# Antibody variants against a Paenibacillus carrier domain-containing protein

The target is a carrier domain-containing protein from an unclassified Paenibacillus, possibly a single domain of it: MTRDYIYEAIVQMITGHMNLPIAPETIAEELPLGDAGLALDSIQIIELAARIESQLGVKLSDSELLDIGGYTLGELLDTLQRRSEAV

The starting binder is an antibody Fv: VH: EVQLLESGGGVVQPGGSLRLSCAASGFTYSPPRDNWVRQAPGRGLEWVSAIWGGFGYTYYADSVKGRFTISRDNSKNTLYLQMNSLRAEDTAVYYCAKYKDRKGGYYEPSGIAYWGQGTLVTVSS VL: DIVMTQSPLSLPVTPGEPASISCRSSQSLLLIPGYTFLDWYLQKPGQSPQLLIYLASKRASGVPDRFSGSGSGTDFTLKISRVEAEDVGVYYCMQGLQYPRTFGQGTRLEIK

Predicted complex (target, then binder):
Amino acid sequence: MTRDYIYEAIVQMITGHMNLPIAPETIAEELPLGDAGLALDSIQIIELAARIESQLGVKLSDSELLDIGGYTLGELLDTLQRRSEAV
Amino acid sequence: EVQLLESGGGVVQPGGSLRLSCAASGFTYSPPRDNWVRQAPGRGLEWVSAIWGGFGYTYYADSVKGRFTISRDNSKNTLYLQMNSLRAEDTAVYYCAKYKDRKGGYYEPSGIAYWGQGTLVTVSS
Amino acid sequence: DIVMTQSPLSLPVTPGEPASISCRSSQSLLLIPGYTFLDWYLQKPGQSPQLLIYLASKRASGVPDRFSGSGSGTDFTLKISRVEAEDVGVYYCMQGLQYPRTFGQGTRLEIK
Repeated sequence: MTRDYIYEAIVQMITGHMNLPIAPETIAEELPLGDAGLALDSIQIIELAARIESQLGVKLSDSELLDIGGYTLGELLDTLQRRSEAV
Repeated sequence: EVQLLESGGGVVQPGGSLRLSCAASGFTYSPPRDNWVRQAPGRGLEWVSAIWGGFGYTYYADSVKGRFTISRDNSKNTLYLQMNSLRAEDTAVYYCAKYKDRKGGYYEPSGIAYWGQGTLVTVSS
Repeated sequence: DIVMTQSPLSLPVTPGEPASISCRSSQSLLLIPGYTFLDWYLQKPGQSPQLLIYLASKRASGVPDRFSGSGSGTDFTLKISRVEAEDVGVYYCMQGLQYPRTFGQGTRLEIK
């Protein structure tokens, strides 16, 4: 999977499926997922992780799930790209 | 260099249909971040429609929902606006308007960087 | 829908003098610090719109530094430090935070 494909999938999960009321064009990779950025709470992070597994086929580890709220979108994309290429 | 060229405007009766095209060059069009913006004669700008992403998610102003359809042919680098059930208030210059591509790097939000020359649609009996 | 309100609607200026245009949104355009989704566009007579300012304060490529944008939340200002004859046209603010995108009514800048 390309990084661009992963980016668009994640942005659509956040703005479409999870209904954050912002346009997809607003989402830069340096935005934190948590409080300093998109303000996803722990429930929304779990939902995002479930959607990533379902749509992209990538299961995040328990340690990655604990850390993901502190990631930027770009760090999440890097992680997903590495996991998809390791297969 | 990025260039946008609209076509397909003209005079049509109320209730009629037109399809606008926007041919683009100098872009990498995967995924699209494309808009139609219109301007009635002597009036301000009004956003009409957008298409975003590789799956082609679409958005419409309430005034055109159910009558207009935005679409894209990636093989032709061309954006379309199918306009059905046209009304006098749809009379306007229609602009193709695009954000910068996100090729091979970080996406950073910008404004609408590229605009075509516009094509005039006149809905008149 | 986010309503964008500009003032003044008409702005006659003397060449060489400063100009200021206000725009107000019906709700905050701030996503996070550094990401306030307010654009300014100029439409010169007979031309298509062109981007001047994005993210409230960033100049687009090729835009002279006499143009500056400021504001946060709901109140925004475009300033021209020294108006030139080529600056004549209609200025629009636009919010890029949500769909539908919405524009202000426009401010017509004219040389008096």

The prefixes H: and L: mark the binder's heavy and light chains, and target residues carry no prefix. Numbering is sequential along each chain. All structures and changes in binding are computed, not measured.

The site spans a helical face bearing D4, Y7, E8, V11 and Q12, the loops and short helix from P21 to L31, and a loop around G37. It mixes acidic and nonpolar side chains. In the starting design the heavy chain covers the helical face, the light chain lies mainly over the loops, and both meet at E25.

(1) With L:L97I, the predicted hold of the binder on the target is essentially unchanged. This CDR-L3 residue stops packing against I22 but keeps its backbone hydrogen bond to A23, which needs no particular side chain. The neighbouring L:Q98 loses its hydrogen bond to P21 at no evident cost. The starting design remains the running best.

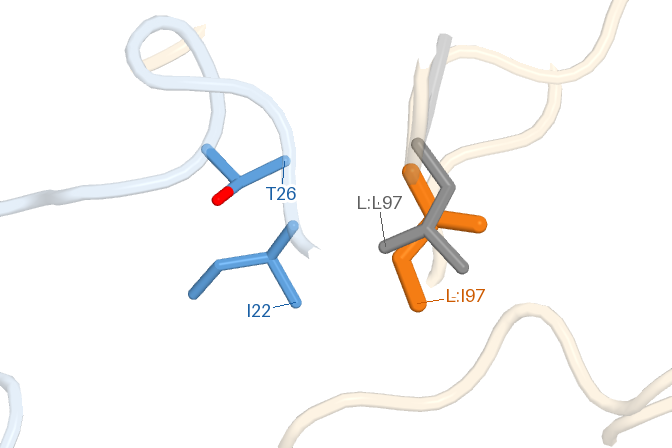
L:L97I beside I22 and T26, with the old side chain in gray, the new one in orange and target residues in blue. The close-ups each come from a single predicted structure, whose polar contacts are dashed; the description keeps to bonds found in a majority of the models.

(2) The L:L31S + L:Y35F variant is expected to bind less avidly than the running best. In CDR-L1, L:L31 originally rests on I22, while L:Y35 lies against A28, E30 and L31 and hydrogen-bonds to E30. Serine offers less nonpolar surface and phenylalanine lacks the bonding hydroxyl. Either could matter, but the variant cannot be placed reliably on the target, so its contacts are unknown.

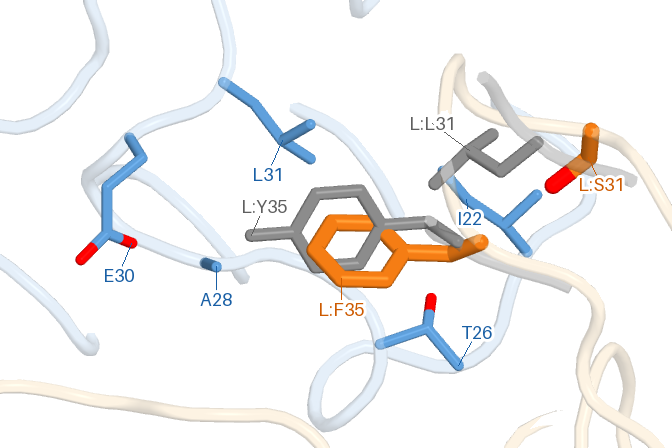
L:L31S + L:Y35F with target residues I22, T26, A28, E30 and L31.

(3) For the H:G53R variant, the computed binding affinity declines. The CDR-H2 glycine only grazes E8, whereas arginine forms a salt bridge with it. Elsewhere H:R33 and H:Y59 gain packing, but H:R102 loses its salt bridge to E29. The new charge pair may not repay that loss or the cost of fitting a long side chain into the loop.

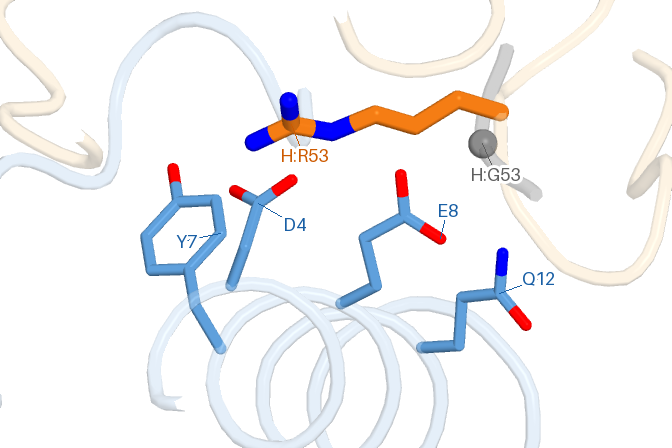
H:G53R with target residues D4, Y7, E8 and Q12.

(4) With L:Q98P, the modelled hold on the target loosens. The CDR-L3 glutamine hydrogen-bonds to the backbone of P21, while proline merely brushes P21, I22 and A23. Variant 1 loses the same bond without penalty, so proline's constraint on the loop backbone may be the more important change.

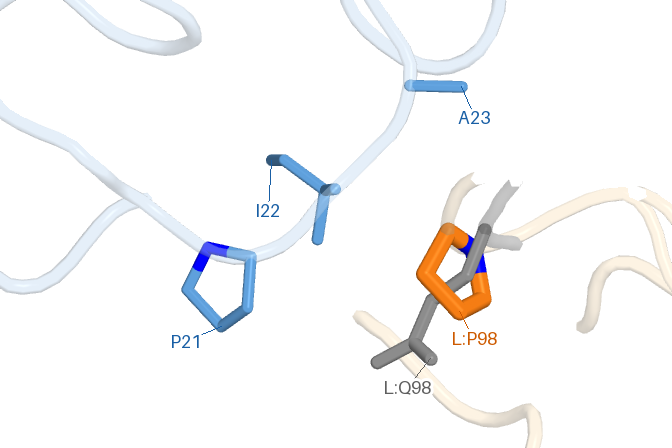
L:Q98P with target residues P21, I22 and A23.

(5) The H:F55I variant is predicted to bind about as well as the running best and is not kept. In CDR-H2, marginal contact between phenylalanine and Q55 gives way to marginal contact between isoleucine and E8. Added packing of H:Y59 on P24 and of L:Q98 on P21 brings no clear benefit.

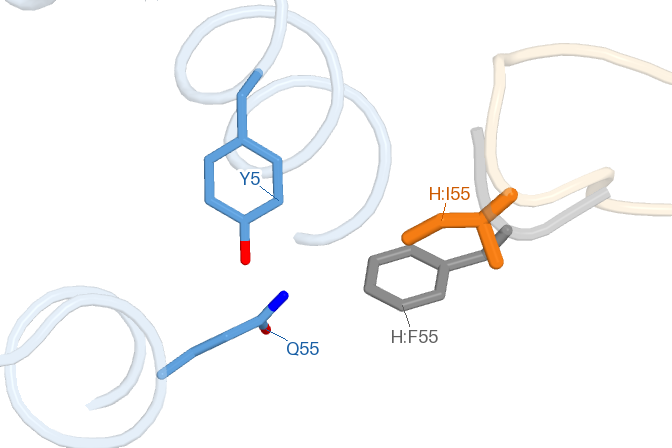
H:F55I with target residues Y5 and Q55.

(6) For the H:W52F variant, the predicted affinity holds steady. The CDR-H2 tryptophan sits against E8, V11, Q12, P24 and E25. Phenylalanine keeps all of these except E8 and adds a backbone hydrogen bond to Q12, suggesting that a smaller aromatic ring can serve here. The running best retains tryptophan.

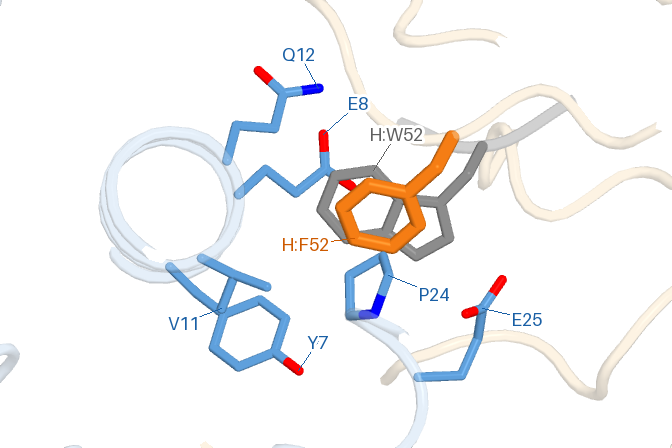
H:W52F with target residues Y7, E8, V11, Q12, P24 and E25.

(7) With H:P31I + H:Y106R, the predicted hold tightens, and this variant becomes the running best. In CDR-H1, isoleucine extends proline's contact with E8 to D4 and Y7. In CDR-H3, arginine gives up tyrosine's packing on E29 and only skirts E29 and E30, although its charge may suit that acidic patch.

The surroundings also shift. H:S30 gains a hydrogen bond to D4, H:R33 meets E25 and H:F55 meets E8, while H:R102 releases Y7 and E29 and H:Y107 loses its bond to the E25 backbone. Neither replacement can be credited separately.

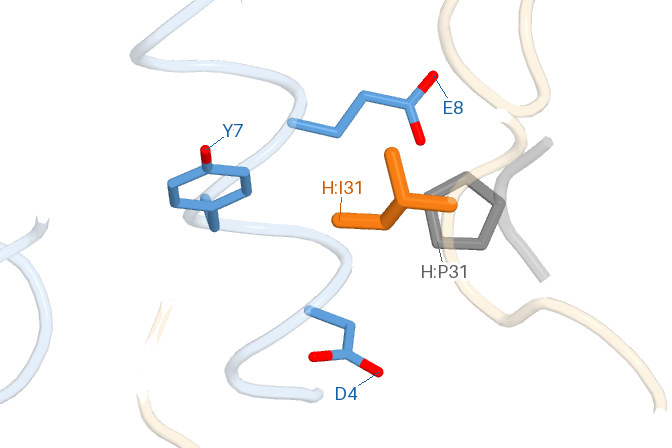
H:P31I with target residues D4, Y7 and E8.

(8) The H:S30H variant is expected to bind much as the running best does, and serine stays. Histidine at this CDR-H1 position trades the hydrogen bond to D4 for a glancing contact, and H:Y107 also stops packing on D4. These interactions appear to contribute little.

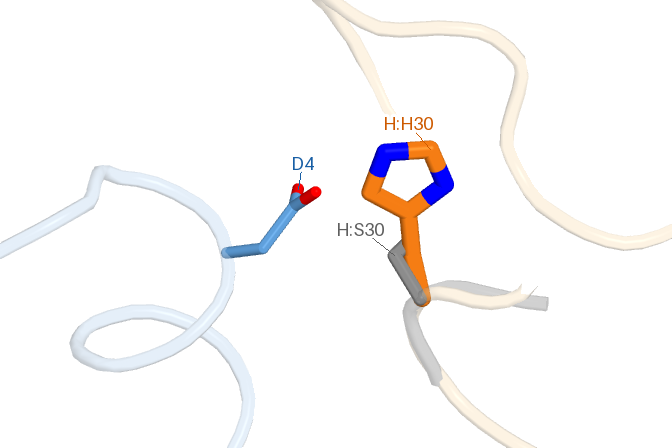
H:S30H with target residue D4.

(9) For the H:W52Q variant, the modelled affinity declines. Glutamine still reaches P24 and E25 but loses tryptophan's contacts with E8 and V11. H:I31 also leaves Y7, and the hydrogen bonds from H:S30 and H:Y107 to D4 disappear. A flexible polar side chain probably cannot span this surface as an aromatic ring does.

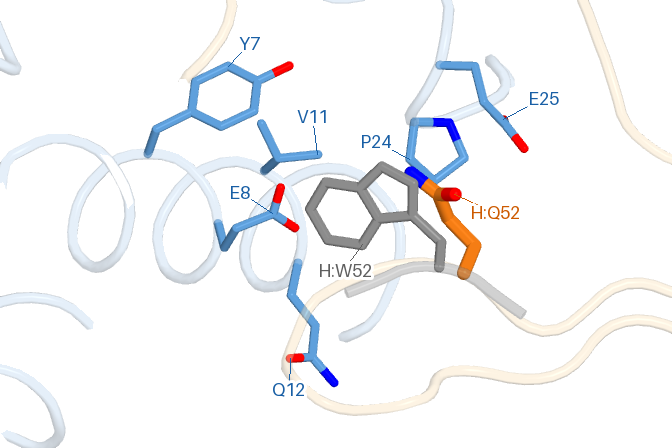
H:W52Q with target residues Y7, E8, V11, Q12, P24 and E25.

(10) With H:G54L, the computed hold is about the same, and glycine is retained. Both residues hydrogen-bond to E8 through the CDR-H2 backbone, and leucine adds no packing. An interaction made by the main chain plausibly explains the tolerance for a larger residue.

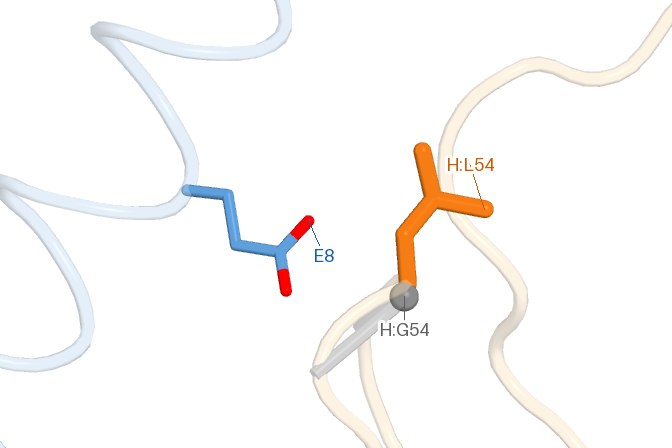
H:G54L with target residue E8.

(11) The H:Y57M variant is predicted to bind more avidly than the running best and takes its place. The CDR-H2 tyrosine by now makes only slight contact with Q12, whereas methionine settles against Q12 and P24. Its flexible nonpolar chain may follow this surface better than a rigid ring. H:W52 also gains contact with Y7 and H:R106 with E29, while H:S30 loses its bond to D4.

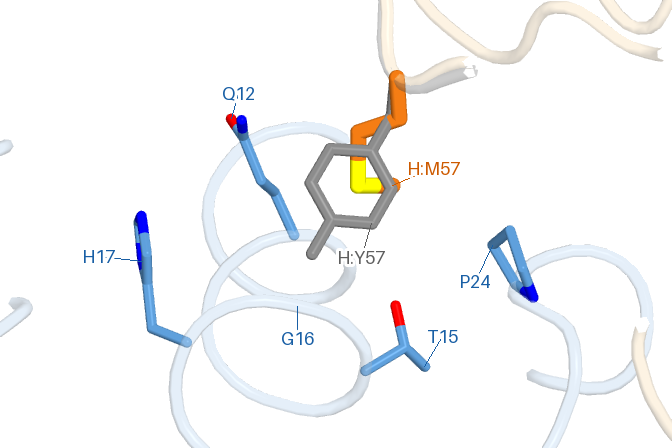
H:Y57M with target residues Q12, T15, G16, H17 and P24.

(12) For the H:I31V + H:G53Q variant, the predicted affinity declines. Isoleucine lies against Y7 in the running best, and the shorter valine contacts E8 instead. Glutamine, like glycine, scarcely reaches E8, and the adjacent H:G54 loses its backbone bond to that residue. Together with variant 3, this suggests that H:G53 is hard to enlarge, though valine may share the responsibility.

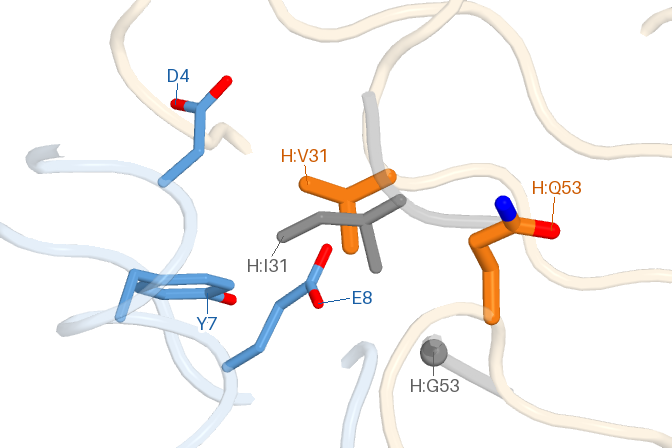
H:I31V + H:G53Q with target residues D4, Y7 and E8.

(13) With L:I32A, the modelled hold tightens, and the replacement is carried forward. The CDR-L1 isoleucine presses against target L31 and G37, while alanine only skims L31, A36 and G37. The contacts do not explain the gain, although a small side chain may be easier to accommodate beside this target loop.

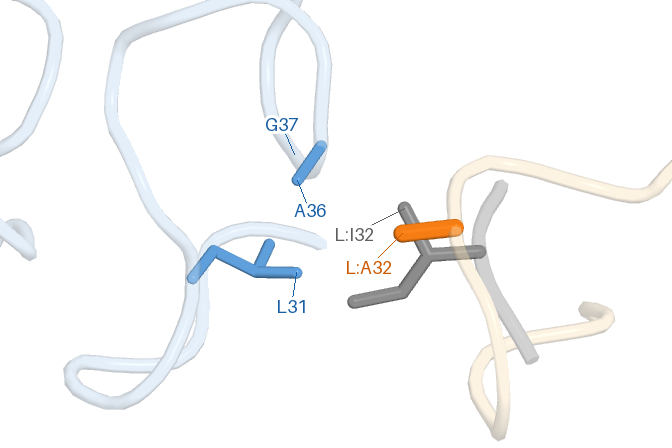
L:I32A with target residues L31, A36 and G37.

(14) The L:F37H variant is expected to bind about as well as the running best and is not adopted. Histidine and phenylalanine both rest on T26 from CDR-L1. A flat ring seems sufficient against this small, partly polar residue, whichever of the two supplies it.

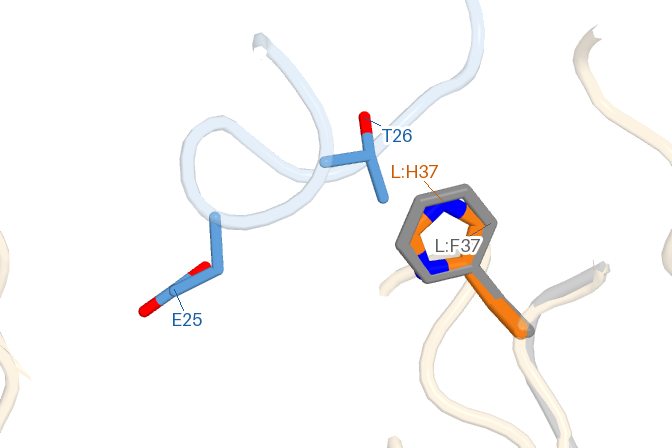
L:F37H with target residues E25 and T26.

(15) For the H:Y107G + L:A32L variant, the computed affinity declines. The CDR-H3 tyrosine packs against Y7, E25 and I27 and hydrogen-bonds to the E25 backbone, but glycine leaves only a faint contact with A28. Leucine restores packing on target L31, while L:Y35 loses A28. Removing the tyrosine is a plausible cause, but renewed bulk in CDR-L1 may also contribute.

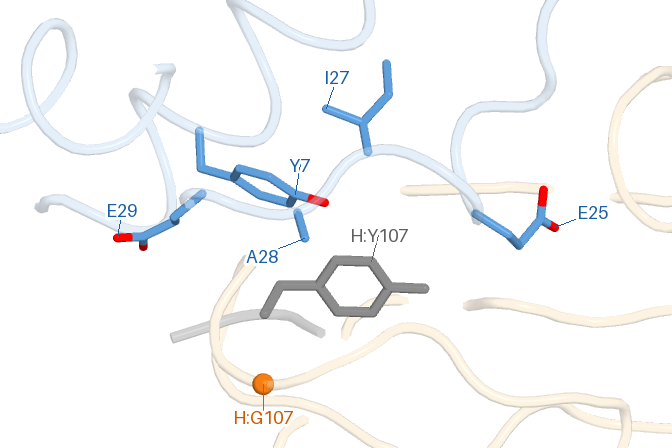
H:Y107G with target residues Y7, E25, I27, A28 and E29.

(16) With L:L31F, the predicted hold loosens sharply. Leucine contacts I22, and phenylalanine additionally reaches T26, L31 and L38. Across the interface, however, H:Y107 loses its packing on E25 and I27 and its bond to the E25 backbone, bonding to D4 instead. The larger ring may alter how the whole Fv sits, gaining local contact at the expense of CDR-H3.

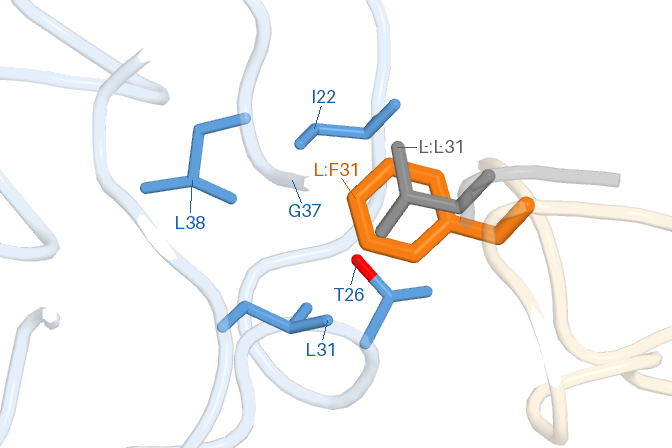
L:L31F with target residues I22, T26, L31, G37 and L38.

(17) The H:R102Y + L:L31Y variant is predicted to bind less avidly than the running best. In CDR-H3, tyrosine packs against and hydrogen-bonds to Y7. It removes a like-charge approach to R3 but also forfeits arginine's salt bridges to D4 and E29. The light-chain tyrosine reaches beyond I22 to L31 and L38, and H:Y107 again exchanges E25 for D4. The resemblance to variant 16 suggests a cost from the CDR-L1 ring, which cannot be separated from the loss of charge.

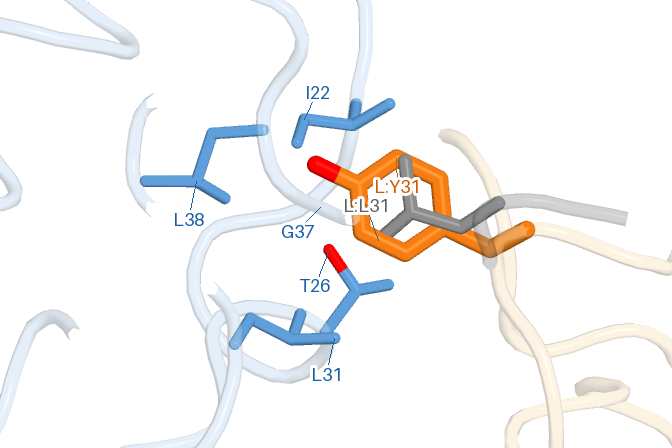
L:L31Y with target residues I22, T26, L31, G37 and L38.

(18) For the H:W52M variant, the modelled affinity declines. Methionine keeps E25 but loses tryptophan's contacts with Y7, E8, V11 and P24, and H:I31 comes away from Y7. Gains elsewhere, including a salt bridge from H:R33 to E8, do not compensate. With phenylalanine tolerated and glutamine disfavored, this position appears to need an aromatic face more than nonpolar character alone.

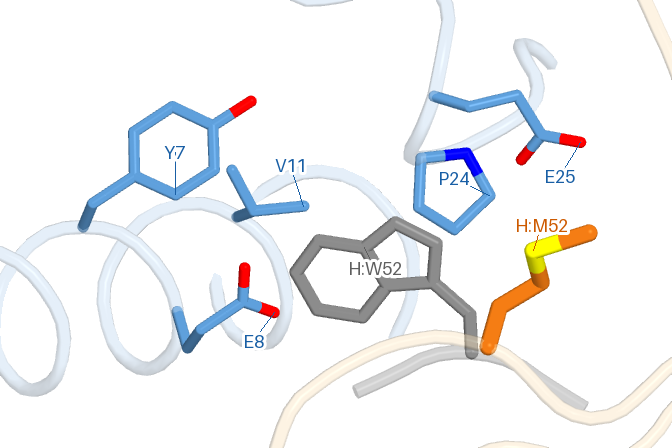
H:W52M with target residues Y7, E8, V11, P24 and E25.

The best design overall is variant 13, which carries H:P31I + H:Y57M + H:Y106R + L:I32A. It is predicted to bind far better than the starting design, and its interface is modelled with confidence.

Its sequence is: VH: EVQLLESGGGVVQPGGSLRLSCAASGFTYSIPRDNWVRQAPGRGLEWVSAIWGGFGMTYYADSVKGRFTISRDNSKNTLYLQMNSLRAEDTAVYYCAKYKDRKGGRYEPSGIAYWGQGTLVTVSS VL: DIVMTQSPLSLPVTPGEPASISCRSSQSLLLAPGYTFLDWYLQKPGQSPQLLIYLASKRASGVPDRFSGSGSGTDFTLKISRVEAEDVGVYYCMQGLQYPRTFGQGTRLEIK

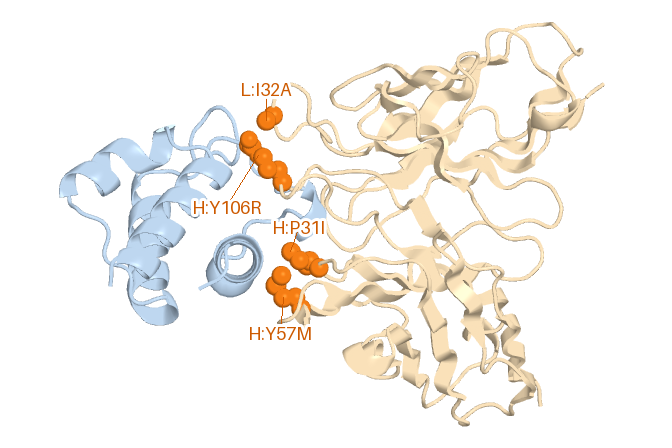
The whole final complex, with the target in pale blue, the binder in pale orange and side chains that differ from the start as orange spheres.

The predictions favor a binder that bridges the helical face and the segment around E25 with aromatic side chains: tryptophan or phenylalanine at H:52 and, on less direct evidence, tyrosine at H:107. Around them they favor methionine at H:57 against Q12 and P24, leucine at L:31 against I22, and a small alanine at L:32. Isoleucine at H:31 and arginine at H:106 are supported as a pair.

The favored design meets the target's acidic residues with positive charges and hydrogen-bond donors. H:R102 pairs with D4 and E29, L:R101 and L:Y99 engage E25, and L:Y35 bonds to E30, although none of these is tested alone. H:30, H:54, H:55, L:37 and L:97 each tolerate the replacement tried.

The predictions disfavor aromatic bulk at L:31, glutamine or methionine at H:52, long side chains at H:53 and proline at L:98. They favor keeping H:Y107 seated on E25 and I27 over extra local packing that comes with its displacement.